# Shaping a minibinder against a YhcG N-terminal domain protein

The target was a YhcG N-terminal domain-containing protein from Burkholderiaceae, possibly represented here by a single domain. Its binding site spanned several helices and adjoining loops.

Target sequence: MTDNLPNGSWGEDYKRWLAELKQRVERARLRAATSVNRELVTLYWQIGREILDRQRRQGWGAGVIDQLATDLKAAFPDMRGFSPRNLKYMRALAQAWPDVEFVQQPAAQLPWFHLCTLLDKVKDQEQRSWYADKTLEHGWSRQVLTMQIETAANREPAAP

Starting binder, a three-helix design of 63 residues: MHDLEDARLNFTFFVPEGERREVLRRIREEAAEEIRRNGGRDPEATLVRVLYKRVEEFVRERQ

Predicted starting complex, target first:
């Protein structure tokens, strides 16, 4: 009998708890490892927000993105990520999540290219938020996220 | 969840060009050691995790 050691039902309970604890430890390590990712994505959101605000409030034309890409590449010639296409994604991100508390949203924890996939393939904002939540919950790769979206492709998102 | 494309984006963002060779050397050394310890399981995931760890350390050391 196994009253003081993890055998029988207590042993199975301990093993299940230990497996779950190991997963929580690994998720916590990923969150620590992704603090720079949250900083990057939040900066990209801020850039997109400022582009939107200036185009709306100060009448800056469509050429501002091309000019900004040129100027950022000149200032930071060894950086990636400041192409006109990527700046357009930053603007789209800020349109999709307009709240100034973006850094606290689940979307801010996603890798950048997951966010680009959501912006490209899902047009309904409630569905985007749902996929962001599920991606974090299950740790979906970009390929798995894409598959989940495409598996649901025969259903149109509900209008807001 | 993260892949090497995302890891490269973050690496080049936070690590200036002049620092990259040394930071990459440390990443490669630690990842190779960890891959040996885990029997070669999932070497890309190990590399990605070590990369993020070292980039975060680099950022903290500059604060």
């Amino acid at each position: 009998m196994t009253d003081n050691l993890p055998n029988g039902s207590w042993g199975e309970d301990y093993k299940r708890w230990l497996a779950e604890l190991k997963q929580r430890v690994e998720r916590a390590r990923l969150r620590a490892a992704t603090s720079v990712n949250r900083e990057l994505v939040t900066l990209y959101w801020q850039i997109g927000r400022e582009i939107l605000d200036r185009q709306r409030r100060q009448g800056w034309g469509a050429g501002v993105i091309d000019q900004l890409a040129t100027d950022l590449k000149a200032a930071f010639p060894d950086m990636r990520g400041f192409s006109p296409r990527n700046l357009k994604y930053m603007r789209a991100l800020a349109q999709a999540w307009p709240d100034v508390e973006f850094v606290q949203q689940p979307a801010a924890q996603l890798p950048w290219f997951h966010l680009c996939t959501l912006l490209d393939k899902v047009k309904d904002q409630e569905q985007r938020s749902w996929y962001a939540d599920k991606t974090l919950e299950h740790g979906w790769s970009r390929q798995v996220l894409t598959m989940q979206i495409e598996t649901a492709a025969n259903r149109e998102p509900a209008a807001p | 969840m993260h892949d090497l494309e995302d890891a490269r984006l973050n690496f080049t963002f936070f690590v200036p060009e002049g620092e990259r060779r040394e930071v990459l050397r440390r990443i490669r050394e630690e990842a190779a050691e960890e891959i040996r310890r885990n029997g070669g399981r999932d070497p890309e995931a190990t590399l990605v995790r070590v990369l993020y760890k070292r980039v975060e350390e680099f950022v903290r050391e500059r604060q």

On the target, the site combined nonpolar residues, including V36, L40, L43, M79, P111 and F113, with the charged D78, R80 and R142. Nothing was assayed: all structures and effects on binding were predicted by a model. A script chose the mutations, always in the binder, and each variant was built from and compared with the incumbent, the best design up to that point.

## T12V and T46V

Binder T12, in the first helix, rested against target R80, while T46, in the third, had no lasting contact with the target. Relative to the starting design, the mutations weakened the predicted association and were dropped. V12 still met R80 and V46 remained uninvolved, so the contacts did not explain the loss.

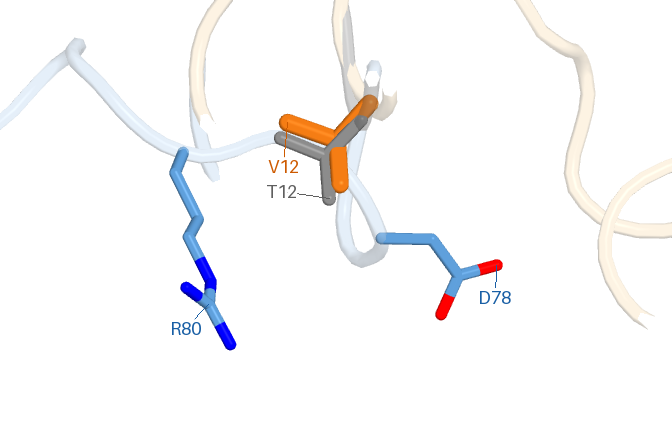
T12V is shown with the old side chain in gray, the new one in orange, and target D78 and R80 in blue. Throughout, dashed lines are the polar contacts of just the one model drawn; the text counts only contacts that most of the models share.

## D3L and Y52H

Binder D3, in the opening loop, formed a salt bridge with target R142, and Y52, in the third helix, lay against target V36. Per the model, binding moved sharply downward, and the incumbent stayed. The variant could not be placed reliably on the target. Leucine cannot form a salt bridge and histidine offers less nonpolar surface than tyrosine, so either change may have been responsible.

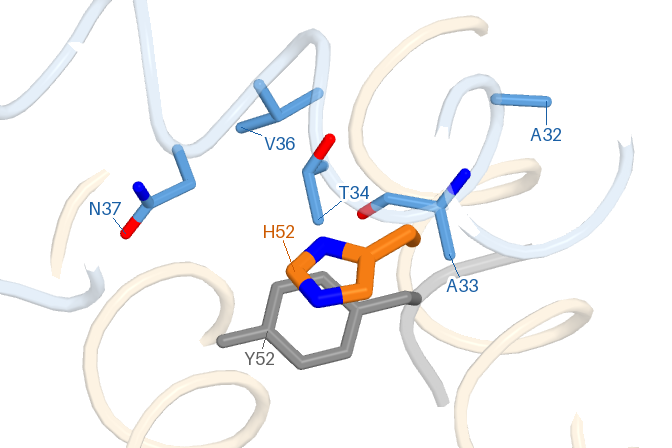
Y52H is shown with target A32, V36 and N37.

## L9I and Y52N

Binder L9, in the first helix, nestled among target L40, R80, W112 and F113, while Y52 covered target V36. The variant lost much of its predicted affinity and was discarded. No dependable binding arrangement emerged. Isoleucine branches nearer the backbone and may have fitted the leucine's space poorly, or the loss of the tyrosine ring may have been costly.

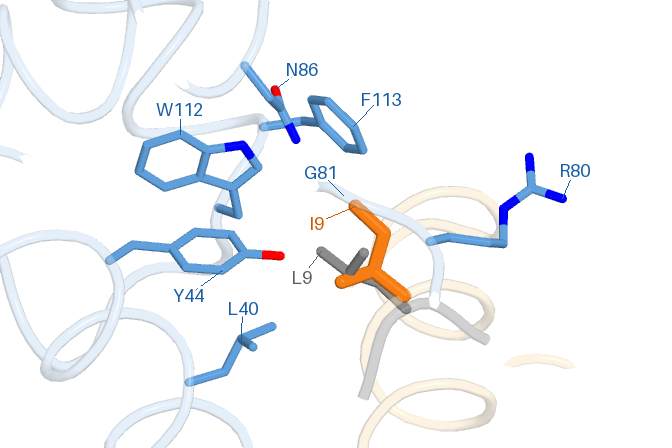
L9I is shown among target L40, R80, W112 and F113.

## D6Y and R20E

Binder D6, in the first helix, touched target P111 and F113 and hydrogen-bonded to the F113 backbone. R20, in the second helix, lay against target D78, forming a salt bridge and a hydrogen bond to its backbone. The modelled interaction suffered badly, and neither mutation was kept. The variant's position on the target was uncertain. Glutamate could have repelled D78, and tyrosine could have crowded the loop around P111.

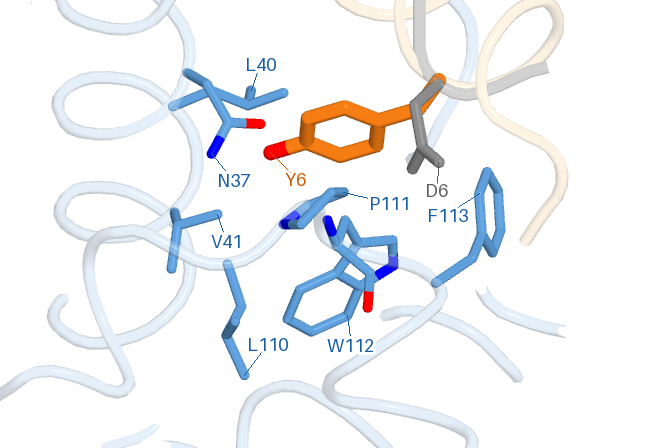
D6Y, laid onto the earlier design's pose, is shown with target P111, W112 and F113.

## N10V and T12D

In the binder's first helix, N10 hydrogen-bonded to target N37 and T12 leaned on target R80. The predicted effect of the pair was to strengthen binding, and this variant became the incumbent. V10 exchanged the hydrogen bond for nonpolar contact with target V36, while D12 stayed against R80 and added a salt bridge. Each side chain plausibly suited its neighbour, although their contributions could not be separated.

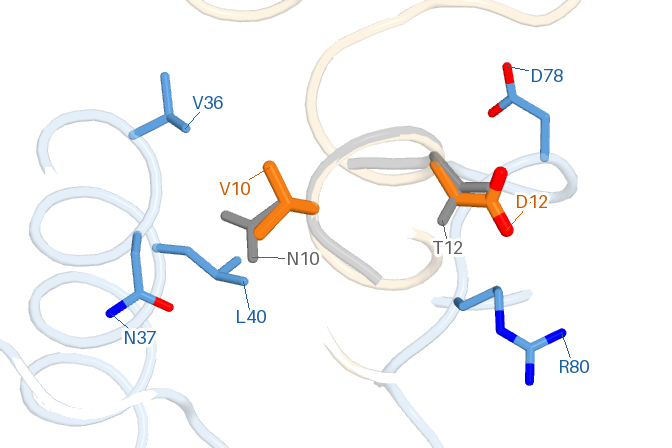
T12D and N10V are shown with target V36, N37 and R80.

## M1W and R20V

Binder M1, at the chain's start, lay across target P111, T135, L136 and G139, and R20 held the backbone of target D78. There was reason to expect much weaker binding from this variant, which was set aside. W1 kept the methionine's partners and added target L110, but V20 no longer engaged the target. Losing the hold on D78 seemed the likelier cause, though a penalty from tryptophan could not be excluded.

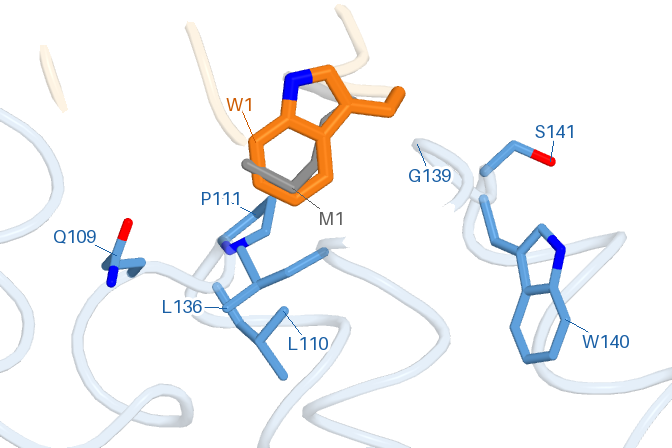
M1W is shown with target L110, P111, L136 and G139.

## E19D and I35L

Binder E19 and I35 both sat in the second helix, neither in regular contact with the target. Relative to the incumbent, the mutations strengthened the computed association, and both were carried forward. The new residues also stayed out of contact. Elsewhere, binder D12 gained a backbone hydrogen bond to target R29, and the acidic E17 no longer pressed against target D78. A shift that eased charge repulsion was one possible, indirect explanation.

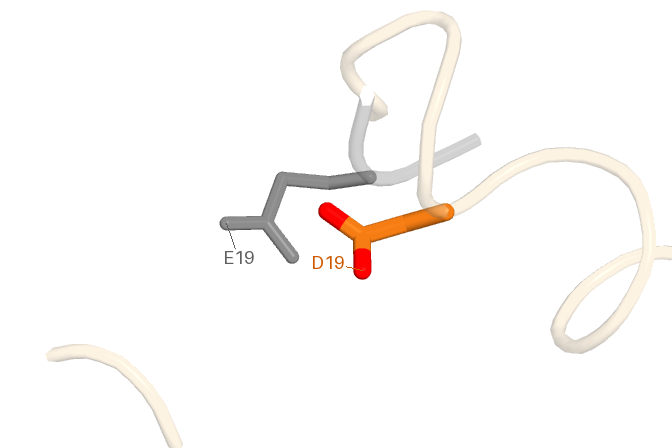
E19D is shown with no target residue near enough to be drawn.

## H2W and R8Y

Binder H2, in the opening loop, touched target N37 and P111, while R8, in the first helix, lay against the similarly positive target R80. Modelled binding moved downward, leaving the incumbent in place. W2 kept P111 but lost N37, Y8 found no partner, and binder M1 slipped off target P111 and T135. The bulky indole may have unsettled the opening loop, outweighing any relief of repulsion.

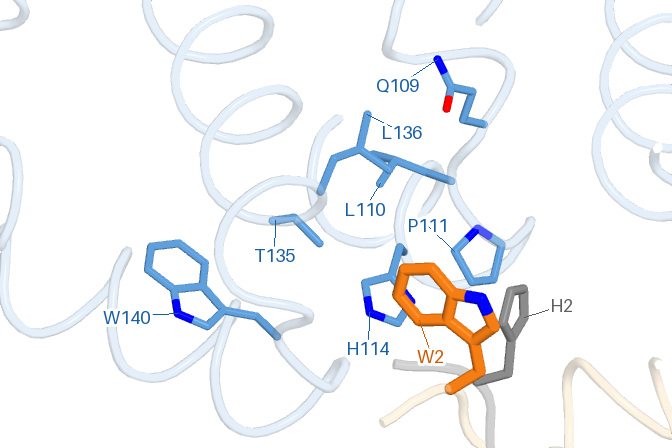
H2W is shown with target L110, P111 and T135.

## E5I and R62S

Binder E5, in the first helix, contacted target F113 and formed a salt bridge with R142. R62, ending the third helix, only grazed target L30. The variant lost predicted affinity and was not retained. I5 preserved the F113 contact without the salt bridge, and S62 did not engage the target. The missing charge pair was a plausible cause, despite a new backbone hydrogen bond between binder M1 and target G139.

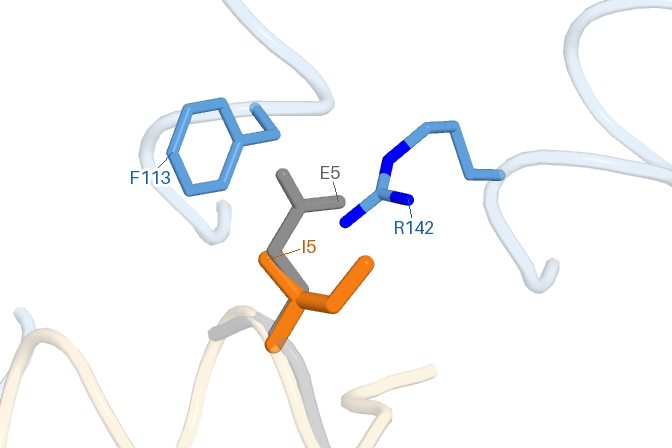
E5I is shown with target F113 and R142.

## D12S and E56A

Binder D12 paired with target R80 and made a backbone hydrogen bond to R29. E56, in the third helix, lay against target V36 and hydrogen-bonded to its backbone. The predicted interaction suffered, so the incumbent stood. S12 touched target M79 and R80 and bonded to the R80 backbone, while A56 met target A32 instead of V36. Binder F13 also lost contact with target V25 and A28. The new contacts apparently did not repay the lost salt bridge and hydrogen bonds.

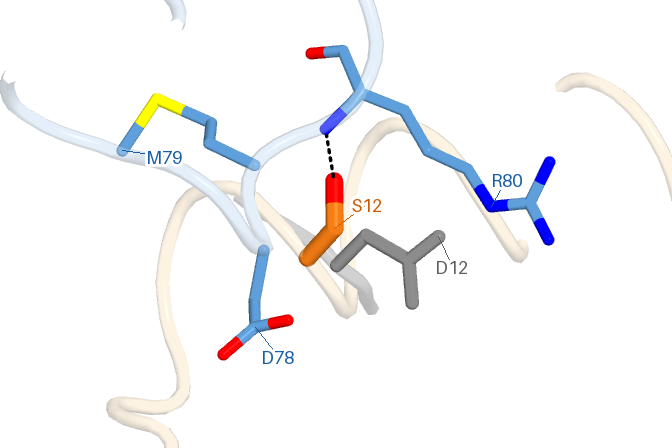
D12S is shown with target D78, M79 and R80.

## V10A and R20Q

Binder V10 rested on target V36, and R20 held the backbone of target D78 while lying near the positive R29. The computed effect was to weaken binding greatly, and the pair was dropped. A10 merely brushed target V36 and L40, Q20 lost touch with the target, and binder E17 again crowded D78. Both replacements were probably too short to maintain their predecessors' contacts.

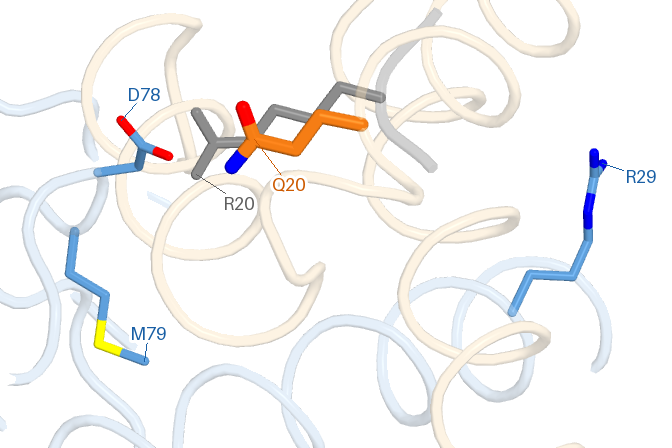
R20Q is shown with target R29, D78 and M79.

## V15P and R20K

Binder V15, in the loop after the first helix, skimmed target R29, while R20 lay along target D78 and bonded to its backbone. The model gave reason to expect weaker binding, and the incumbent remained. P15 settled against R29. K20 kept the hydrogen bond but lost the packing against D78 and approached the positive target R80. Lysine may have been an incomplete substitute for arginine, or proline may have constrained the loop unfavourably.

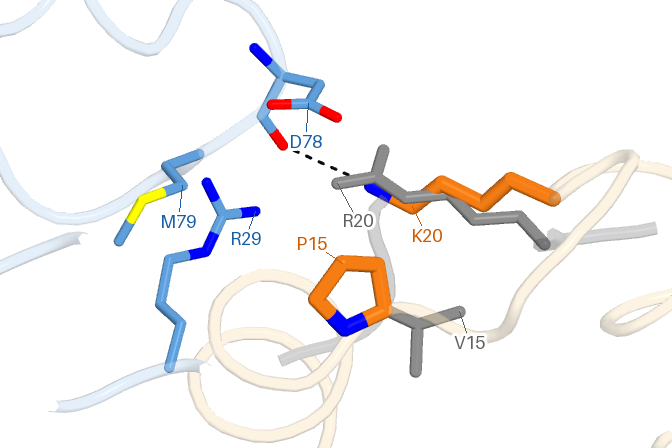
R20K and V15P are shown with target R29, D78 and M79.

## V10A and D12T

Binder V10 touched target V36, and D12 formed the salt bridge with target R80. Compared with the incumbent, these mutations weakened the predicted association and were not adopted. A10 made only glancing contact with target L40, and T12 lay against R80 and bonded to its backbone. As with serine, a neutral hydroxyl appeared to be no replacement for the charge, although the smaller residue at position 10 could also have accounted for the loss.

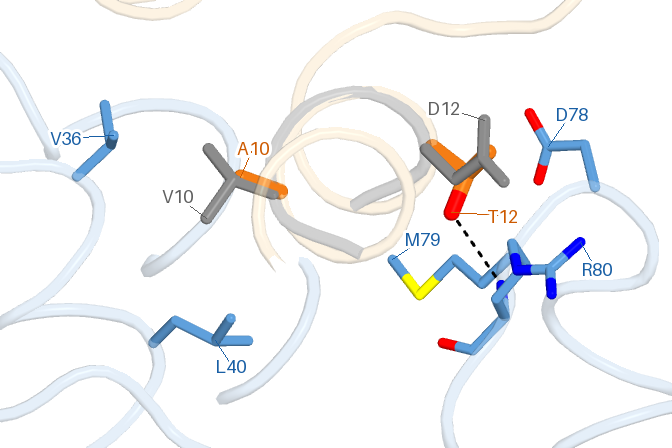
D12T and V10A are shown with target V36, L40 and R80.

## V10A and V55R

Binder V10 and V55, from the first and third helices, both bore on target V36. According to the model, binding fell steeply, and the variant was discarded. It had no reliably defined position on the target. Shrinking one valine and replacing the other with a long, charged side chain probably spoiled the nonpolar surroundings of V36.

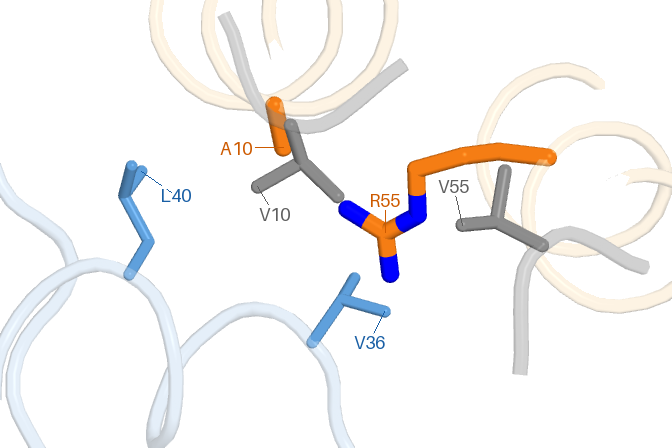
V55R and V10A are shown with target V36 and L40.

## R20L and E56M

Binder R20 and E56 lay against target D78 and V36 respectively, each hydrogen-bonding to its partner's backbone. The variant was predicted to lose a great deal of affinity, and the incumbent was kept. No trustworthy complex was available to inspect. Leucine and methionine are ill suited to replace those hydrogen bonds, which suggested that nonpolar bulk was insufficient at one or both positions.

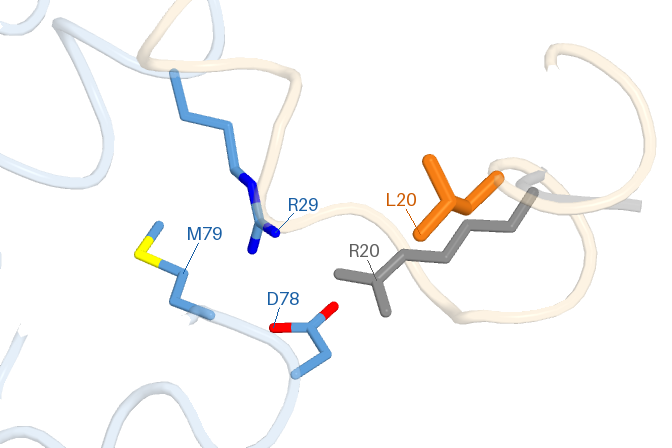
R20L, laid onto the earlier design's pose, is shown with target R29, D78 and M79.

## H2Y and E17K

Binder H2 contacted target N37 and P111, and E17, in the second helix, made a backbone hydrogen bond to target D78. The modelled interaction benefited, and the variant became the incumbent. Y2 kept both of the histidine's partners, as tryptophan had not, and K17 rested against D78 without a salt bridge. Binder D6 gained hydrogen bonds to the backbone of target W112 and F113, though these had also appeared in discarded variants. A well-fitting ring, a more compatible charge beside D78, or both may have helped.

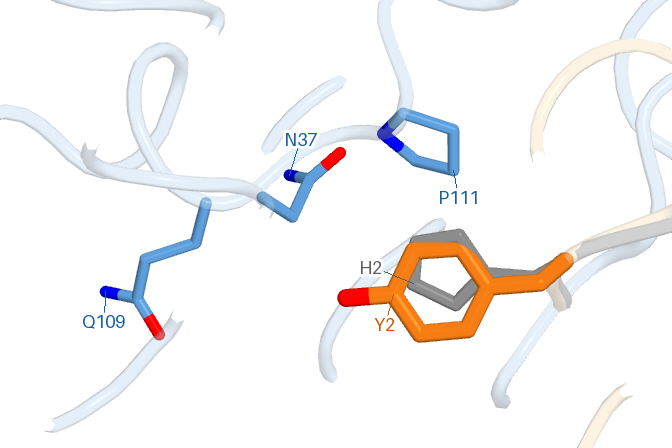
H2Y is shown with target N37, Q109 and P111.

## R8L and E56D

Binder R8 now only brushed target R80, while E56 lay against target V36 and bonded to its backbone. Binding was expected to be much weaker, and neither mutation was carried forward. L8 remained marginal, and D56 lost the hydrogen bond, scarcely reaching target S35 and V36. Binder D6 also lost its bonds to target W112 and F113. Aspartate was probably too short, but R8L could have contributed too.

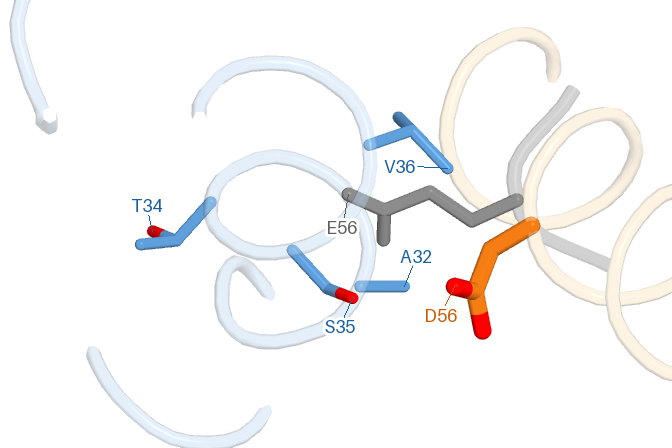
E56D is shown with target A32, S35 and V36.

## R8L and E30D

Binder R8 lay at the fringe of target R80, and E30, in the second helix, had no persistent target partner. The predicted effect was to weaken binding severely, so the incumbent stood. L8 still skimmed R80 and D30 stayed out of contact, but binder E56 lost its bond to the backbone of target V36. The local contacts did not explain so large a loss. Its recurrence with R8L cast suspicion on that mutation, although aspartate could also have destabilised the helix.

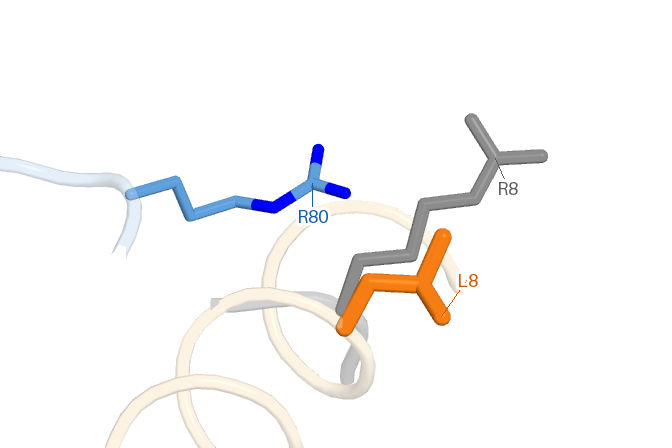
R8L is shown with target R80.

## The resulting design and the target's preferences

The best design carried H2Y, N10V, T12D, E17K, E19D and I35L. It was predicted to bind far better than the starting design, with a confidently modelled interface.

Final sequence: MYDLEDARLVFDFFVPKGDRREVLRRIREEAAEELRRNGGRDPEATLVRVLYKRVEEFVRERQ

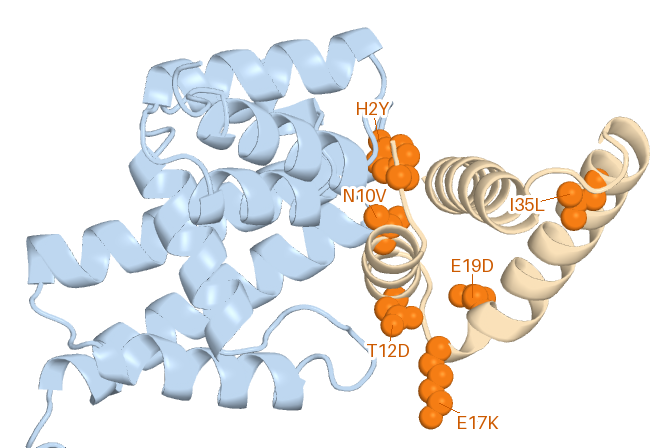
The whole final complex is shown with the target in pale blue, the binder in pale orange, and side chains that differ from the start as orange spheres.

The predictions favoured a first helix with a nonpolar face. Binder L9 lay among target L40, W112 and F113, and F13, never mutated, among target V25, A28, L40, L43 and M79. Binder V10, F14 and Y52 gathered around target V36. In the opening loop, methionine at position 1 and tyrosine at position 2 flanked target P111.

Around this core, the model preferred polar side chains of suitable charge and reach: acids at binder positions 3 and 5 for target R142, aspartate at 12 for R80, and aspartate at 6 for the W112 and F113 backbone. It also favoured arginine at 20 for the backbone of target D78, with lysine at 17 alongside, and glutamate at 56 for the backbone of target V36.

Because the mutations came in pairs, each preference remained an inference. Taken together, the predictions argued against replacing binder R20, even with lysine, against altering E56 or the seemingly peripheral R8, and against removing the acids that faced target arginines. They likewise disfavoured exchanging the binder's valines or tyrosine around target V36 for smaller or charged side chains.